# Designing a minibinder for a Microcystis chlorinase/fluorinase

This site on the SAM-dependent chlorinase/fluorinase from Microcystis poses a mixed chemical problem. Aromatic and aliphatic side chains lie beside charged groups and loop backbone, so a binder must cover greasy surface without stranding polar atoms. Every structure and binding effect described here is calculated, with none measured.

Target sequence: MTEQALITLTSDFGLRDGYVGMIKGVIAGIAPYARTIDLNHQISPQDLYAGRFVLLNAYQYFPQGTIHLAVIDPGVGSKRRGVGIRFAGGYLVGPDNGLFSGILSQSPAISAVNINNSFYWRTPNPSTTFHGRDIFAPVAAYLARGVPLEMLGEIIDPDSLQQLAIAVPQIEEDKIRGQIQYIDIFGNLISNIPDYLLEGKNWSVQLGPKIIPAKNTYSDVTWGEIVAFIGSHGGIEIAVNSGSAQKQLHLNIGDAIEVRIDRSQESGDRSQETPSQEIGVRR

Starting binder sequence: MRYDYDDDGDYTDEEIAEIFLDYAEEIEELADSDDPADAKEAARLSNELQKRMIKYFAEFGSNDPDSDKGKLLIAAARAVNKAVLKARKR

The predicted pose of the binder on its target:
């Protein structure tokens, strides 16, 4: 008996309609022993950047060989390729639209195919609006059954995979200018400013006239106060003790965040610790 | 040489890979032909071979592409992929 394969599912379909269920049904018909795991289905419609972020911050928690199926597909029915990708952690299946570019920036593609062999589709005449059901789900299921990636379509150069234009922080002498890239369900504001730009430095966040000092934990501020720290995702995060930073500060994705660096001191100790995702608990 | 659907368990991995490669060569020869009957036969053999390979991988395949068995079968799969896609373009 082969080891039970894992297929993670990421989409912008939500949970109200039956689209996720249809994908799981197609997978079950082809690979009945594969286990599906719902990573996220509440990504805003067509939001490739949110999808990229979620995949990037989740993939390393899954066993070697896991198949990550992701369907956020604004170009469905167009000329965009569908791709299957092998990387050190397993496989990626979905549209060629930069959705996997976060994972691939940390763990480069080993091989890739354009999944254009219609023998492995649900039907030779797939819907022009639901490639997730008709192309990507069947392909992921055949990978889970042990079909080699190289049978699923035309072999392509991994360097031809689409990228997303990612906003990068602007680094200046005594400050770093970034932006909000993601907002979690608690209203925490997650920036594009990575922790390694701040290692060993004293820093604070400037939001208009407010200066928010860096803290280690929520208990360092009182109820309802704003805190800035290095989040579990590896970047600067702004939160409110027992509240929503998004709502209290009226900030959204794309809004500017400025970090100020105090160059008068260089710390040799770890004075900046991040709480766990469940607030106030370090894992 | 035709691949016997009901007899997969009697072949070594090397023998199975060679059978897949023989079919791939036959499919490519048919796909290179100008005869419409050969194009139709290439498509038929392509579908039959892929059905056999799916069954083989479900029963005897390996999910470790870096194992000796995985490497052997991937090489055969690459040859089959090339042949099948050529036949489909016809």
């Amino acid at each position: 008996m082969t080891e039970q394969a894992l297929i993670t599912l990421t989409s912008d379909f939500g949970l109200r309609d039956g689209y996720v269920g249809m994908i799981k049904g197609v997978i079950a018909g082809i690979a009945p022993y594969a286990r599906t795991i719902d990573l996220n289905h509440q990504i805003s419609p067509q939001d490739l950047y949110a999808g990229r972020f979620v995949l990037l911050n989740a993939y390393q928690y899954f066993p070697q060989g896991t198949i990550h199926l992701a369907v956020i597909d604004p170009g469905v029915g167009s000329k965009r390729r569908g791709v299957g990708i092998r990387f050190a952690g397993g496989y990626l299946v979905g549209p060629d639209n930069g959705l996997f570019s976060g994972i691939l920036s940390q763990s480069p593609a080993i091989s890739a195919v354009n999944i254009n062999n219609s023998f492995y589709w649900r039907t030779p005449n797939p819907s022009t609006t639901f490639h997730g059901r008709d192309i990507f789900a069947p392909v992921a299921a055949y990978l889970a059954r042990g079909v080699p990636l190289e049978m699923l379509g035309e072999i392509i150069d991994p360097d031809s995979l689409q990228q997303l234009a990612i906003a990068v922080p602007q680094i200046e002498e005594d400050k770093i200018r970034g932006q909000i890239q993601y907002i979690d369900i608690f209203g925490n504001l997650i920036s594009n400013i990575p922790d390694y730009l701040l290692e060993g430095k004293n820093w604070s966040v400037q939001l208009g006239p407010k200066i928010i000092p860096a803290k280690n934990t929520y208990s360092d501020v009182t109820w309802g106060e704003i805190v800035a720290f290095i989040g579990s995702h590896g970047g600067i995060e702004i939160a409110v003790n027992s509240g929503s930073a998004q709502k209290q500060l009226h900030l959204n994705i794309g809004d500017a965040i400025e970090v100020r660096i105090d160059r008068s001191q260089e710390s040799g100790d770890r004075s900046q610790e991040t709480p766990s995702q469940e607030i106030g608990v370090r894992r | 040489m035709r691949y016997d659907y009901d007899d997969d368990g009697d072949y070594t991995d090397e023998e199975i890979a060679e059978i897949f490669l023989d079919y791939a060569e036959e499919i490519e020869e048919l796909a290179d032909s100008d005869d419409p009957a050969d194009a139709k036969e290439a498509a038929r053999l392509s579908n039959e071979l892929q059905k056999r390979m799916i069954k083989y991988f479900a029963e005897f395949g390996s999910n470790d592409p870096d194992s000796d068995k995985g490497k052997l079968l991937i090489a055969a799969a690459r040859a089959v992929n090339k042949a099948v896609l050529k036949a489909r373009k016809r």

The binder has 90 residues and meets the target mainly through its second and third helices. Each trial edits the incumbent, the best design so far, and is compared with it.

1. Binder Ala58, in helix 2, only grazes target Arg145. What does Ala58Pro do? Predicted affinity falls sharply, and no reliable bound arrangement emerges. Proline lacks a backbone amide hydrogen and probably distorts the helix, which can matter even where the side chain touches little.

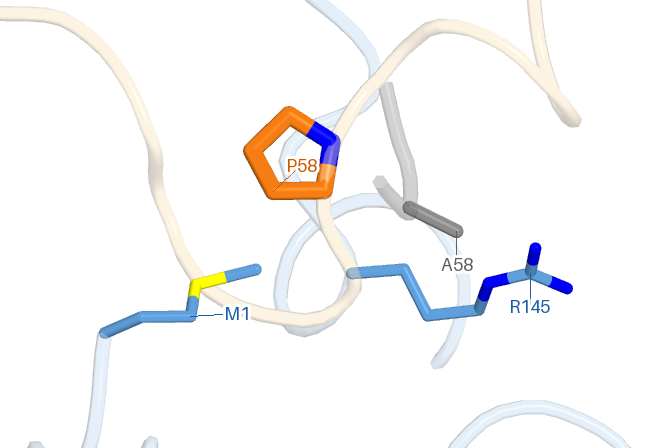
Ala58Pro with target Met1 and Arg145; in close-ups the old side chain is gray, the new one orange and target residues blue. Only one of the repeated predictions is pictured each time, with dashes for its possible hydrogen bonds; the discussion ignores those that don't recur across predictions.

2. Binder Ala77, in helix 3, rests against target Pro148 and Met151. How does Ala77Glu fare? The edit is predicted to be strongly deleterious, leaving the binder's placement uncertain. A larger, charged side chain probably cannot fit against this nonpolar patch and stay hydrated.

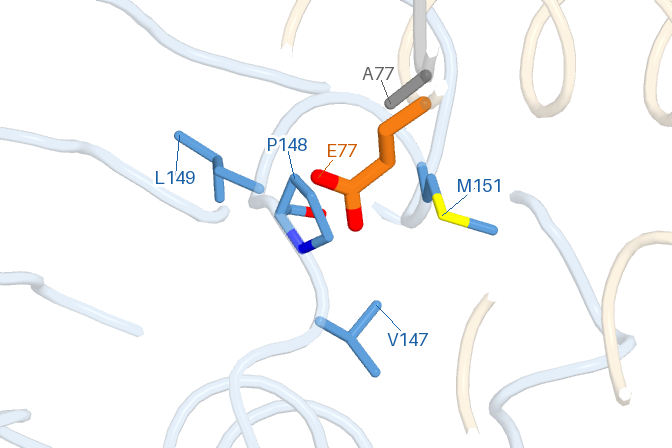
Ala77Glu, laid onto the earlier design's pose, with target Val147, Pro148, Leu149 and Met151.

3. Binder Ile74, also in helix 3, lies against target Glu150. What follows from Ile74Gln? The variant comes out far behind in the prediction, with no dependable docking. Although glutamate is charged, its stem is hydrocarbon, and compact isoleucine may cover that stem better than flexible glutamine.

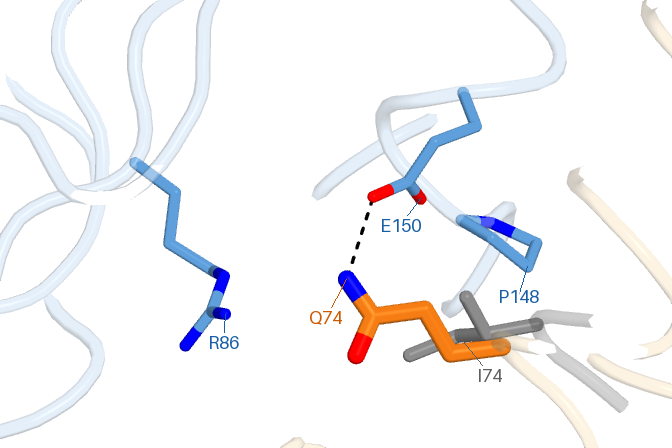
Ile74Gln with target Arg86, Pro148 and Glu150.

4. In the binder, Gln50 hydrogen-bonds to target Asn117 and touches Phe119 and Tyr120, while its helix 2 neighbor Met53 meets target Met151. Binder Asn81, in helix 3, bonds to the backbone of target Glu150 and Gly153. What about Gln50Met + Met53His + Asn81Gln? Predicted affinity decreases greatly, and the complex cannot be modelled with confidence. Lost hydrogen bonds or poorer nonpolar packing could be responsible, but no single edit can be blamed.

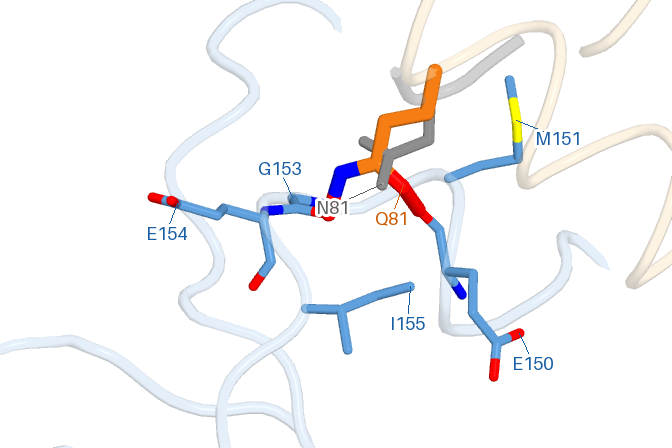
Asn81Gln with target Glu150, Met151, Gly153, Glu154 and Ile155.

5. Binder Leu21 in helix 1 and Gly61 in a loop make no lasting target contact, whereas Asn81 bonds to the target backbone. What happens with Leu21Ile + Gly61His + Asn81Thr? Predicted affinity rises substantially, and all three edits enter the incumbent. Thr81 hydrogen-bonds to the backbone of target Glu150 and Met151 and fits against Gly153. Binder Leu85 gains contact with target Asn116, while binder Phe57 loses target Val147. Ile21 and His61 show no lasting contact here, so threonine's fit is a tempting explanation, but its share is not isolated.

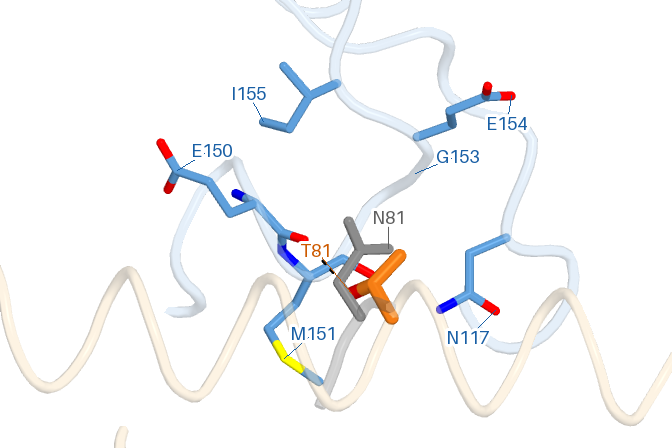
Asn81Thr with target Asn117, Glu150, Met151, Gly153, Glu154 and Ile155.

6. In the incumbent, binder Gln50 bonds to target Asn117 and leans on Phe119. How does Gln50Asn compare? It scores below the incumbent in predicted binding. Asn50 touches target Phe119 and Tyr120 and bonds to Tyr120 instead of Asn117, while binder Arg88 loses its hydrogen bond to target Ser118. The shorter amide apparently cannot reach the original partner, and the new bond does not seem to compensate.

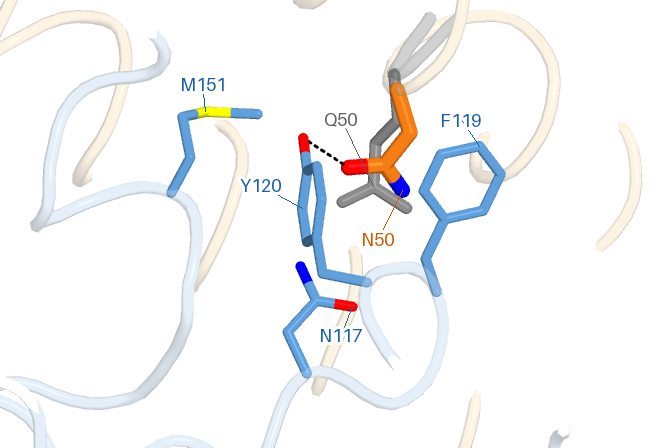
Gln50Asn with target Asn117, Phe119, Tyr120 and Met151.

7. Binder Ile74 still sits against target Glu150. What is the effect of Ile74Met? A steep decrease in affinity is predicted, and the model settles on no trustworthy pose. Since both methionine and glutamine do badly, nonpolar character alone seems insufficient, and isoleucine's branched shape may be what matters.

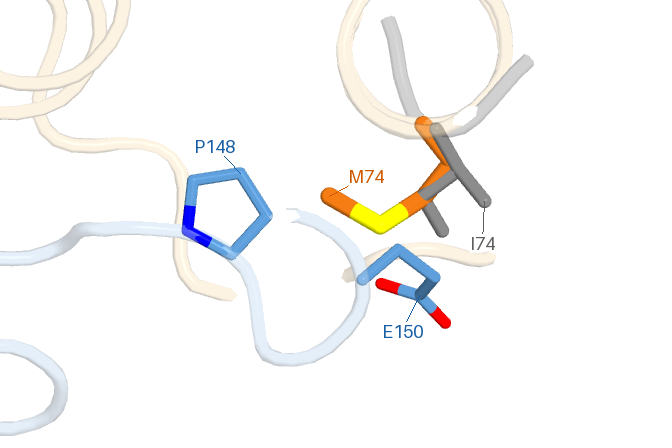
Ile74Met, laid onto the earlier design's pose, with target Pro148 and Glu150.

8. Binder Thr81 bonds to the backbone of target Glu150 and Met151 and touches Gly153. Where does Thr81Ser land? It comes out far behind in the prediction. Ser81 bonds to the backbone of Glu150 and Gly153, but the packing against Gly153 disappears and the binder shifts. Threonine's methyl group probably helps seat the helix and orient the hydroxyl.

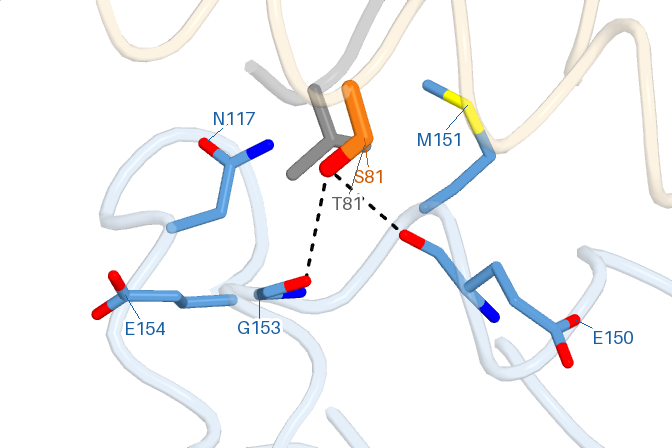
Thr81Ser with target Asn117, Glu150, Met151, Gly153 and Glu154.

9. Binder Asn63, in the loop between helices 2 and 3, has no persistent target contact. What does Asn63Pro bring? The edit is predicted to be beneficial and is carried forward. Pro63 makes no persistent contact either, but neighboring Ser62 now touches target Gly146 and hydrogen-bonds to its backbone. Proline may stiffen the loop in a shape that presents this serine.

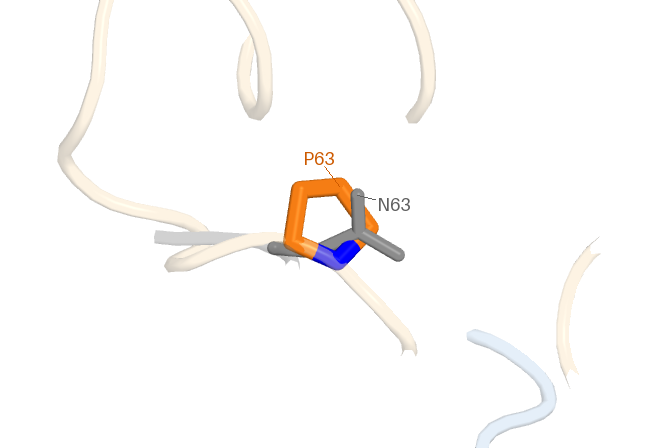
Asn63Pro, with no target residue close enough to be drawn.

10. Binder Gln50 contacts target Asn117 and Phe119, binder Glu59 in helix 2 brushes target Met1, and binder Lys86 in helix 3 has no regular partner. How does Gln50Met + Glu59Phe + Lys86Arg perform? Predicted affinity falls a long way. Met50 lies against target Phe119 and Tyr120 without the Asn117 bond, Phe59 merely skims target Arg145, and the binder's new Arg86 finds no partner. Binder Pro63 gains target Pro148, but three links vanish: binder Asp66's salt bridge to target Arg86, Ala77's contact with target Glu150, and Thr81's bond to target Met151. These losses plausibly outweigh the added packing, though the edits cannot be separated.

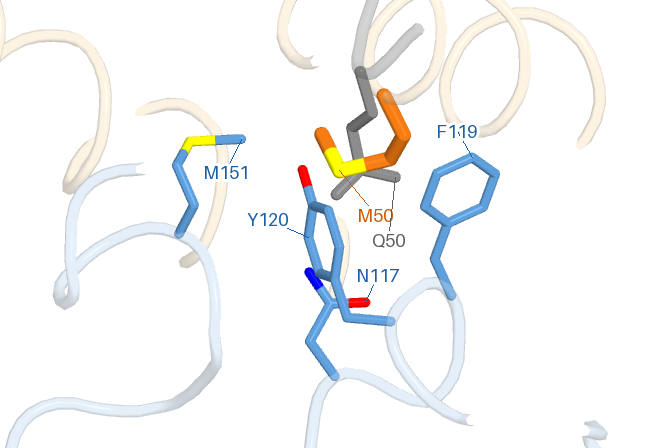
Gln50Met with target Asn117, Phe119, Tyr120 and Met151.

11. Binder Phe57 in helix 2 covers target Pro148 and Met151, the binder's loop residue Asp66 pairs with target Arg86, and binder Ile74 meets target Glu150. What comes of Phe57Thr + Asp66Tyr + Ile74Ala? The combination is predicted to be severely deleterious. Thr57 touches target Gly146 and Pro148 but not Met151, Tyr66 trades the salt bridge for contact with target Ile110, and Ala74 hardly reaches Glu150. Binder Leu73 and Val80 pick up target Pro148 and Met151, respectively. That apparently cannot offset two smaller side chains and a missing charge pair, whose separate costs are unknown.

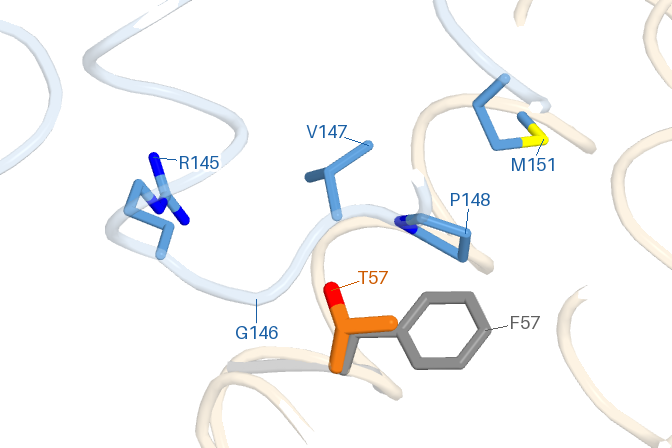
Phe57Thr with target Arg145, Gly146, Val147, Pro148 and Met151.

12. Binder Ile54 in helix 2 nestles among target Phe119, Tyr120 and Tyr142, and binder Phe57 covers target Pro148 and Met151. Binder Arg88 in helix 3 bonds to target Ser118 and touches Phe119. What results from Ile54Gly + Phe57Tyr + Arg88Lys? The variant scores far below the incumbent in predicted affinity. Gly54 loses the aromatic cluster, Tyr57 keeps both contacts, and Lys88 retains only the Ser118 bond. Binder Lys51 gains target Phe119, while Thr81 loses its bond to target Met151. Glycine is the likeliest culprit, since it leaves a gap and favors helices poorly, but it is not tested alone.

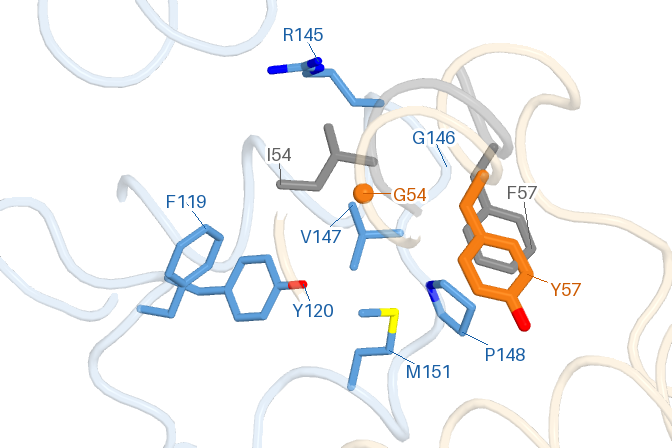
Phe57Tyr and Ile54Gly with target Phe119, Tyr120, Arg145, Gly146, Val147, Pro148 and Met151.

13. Binder Gln50 keeps its bond to target Asn117 and its contact with Phe119. How does Gln50Ile turn out? Predicted affinity decreases. Ile50 touches target Phe119 and Tyr120 but cannot hydrogen-bond through its side chain. Binder Pro63 gains target Pro148, and the salt bridge from binder Asp66 to target Arg86 disappears. No replacement tried at position 50 shows the Asn117 bond, which suggests that glutamine's reach and polar tip both count.

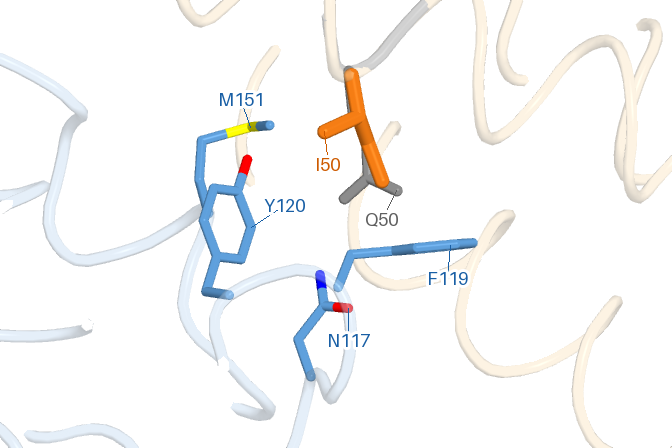
Gln50Ile with target Asn117, Phe119, Tyr120 and Met151.

14. Binder Thr81 sits close against the target backbone at Glu150, Met151 and Gly153. What does Thr81Arg do? The edit is predicted to be highly deleterious, and no convincing complex forms in the model. Despite the acidic residues nearby, arginine is probably too long for this close approach.

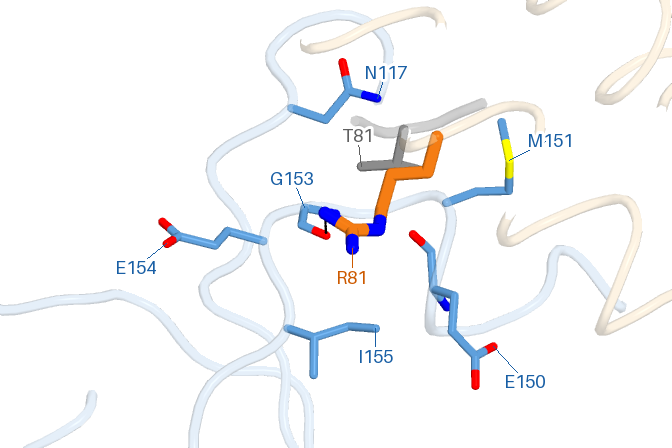
Thr81Arg with target Asn117, Glu150, Met151, Gly153, Glu154 and Ile155.

The best design overall comes from trial 9 and carries Leu21Ile + Gly61His + Asn63Pro + Asn81Thr. It comes out far ahead of the start in the prediction, with a confidently modelled interface. In this model, binder His61 also touches target Met1 and Thr2 and bonds to the Met1 backbone.

Final binder sequence: MRYDYDDDGDYTDEEIAEIFIDYAEEIEELADSDDPADAKEAARLSNELQKRMIKYFAEFHSPDPDSDKGKLLIAAARAVTKAVLKARKR

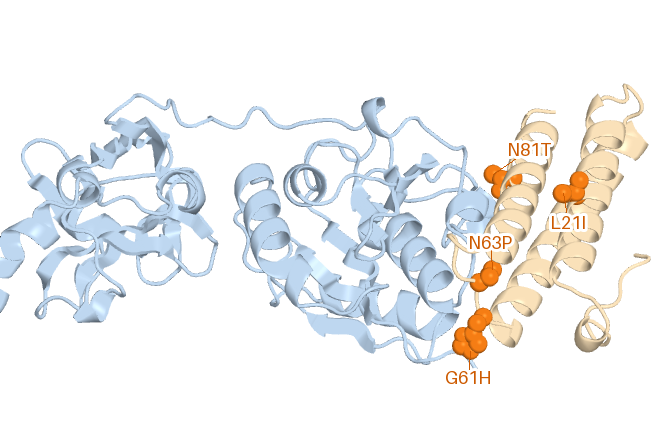
The whole final complex, with the target pale blue, the binder pale orange and side chains that differ from the start as orange spheres.

For this target, the predictions favor a fitted nonpolar center. Binder Ile54 meets the target's Phe119, Tyr120 and Tyr142, while binder Met53 and Phe57 cover the patch formed by target Pro148 and Met151, although these three positions are changed only in combinations. Single edits support a small residue at binder position 77 and branched isoleucine at 74, against target Glu150.

Around that center, the predictions favor polar groups of the right reach: glutamine at binder position 50 for target Asn117, and threonine at 81 for the target's loop backbone. Binder Asp66 and Arg88 add links to target Arg86 and Ser118, and proline at 63 appears to help Ser62 meet target Gly146. The models argue against proline at helical position 58, glutamate at 77, flexible replacements at 74, serine or arginine at 81, and giving up the hydrogen bond at 50 for more nonpolar contact.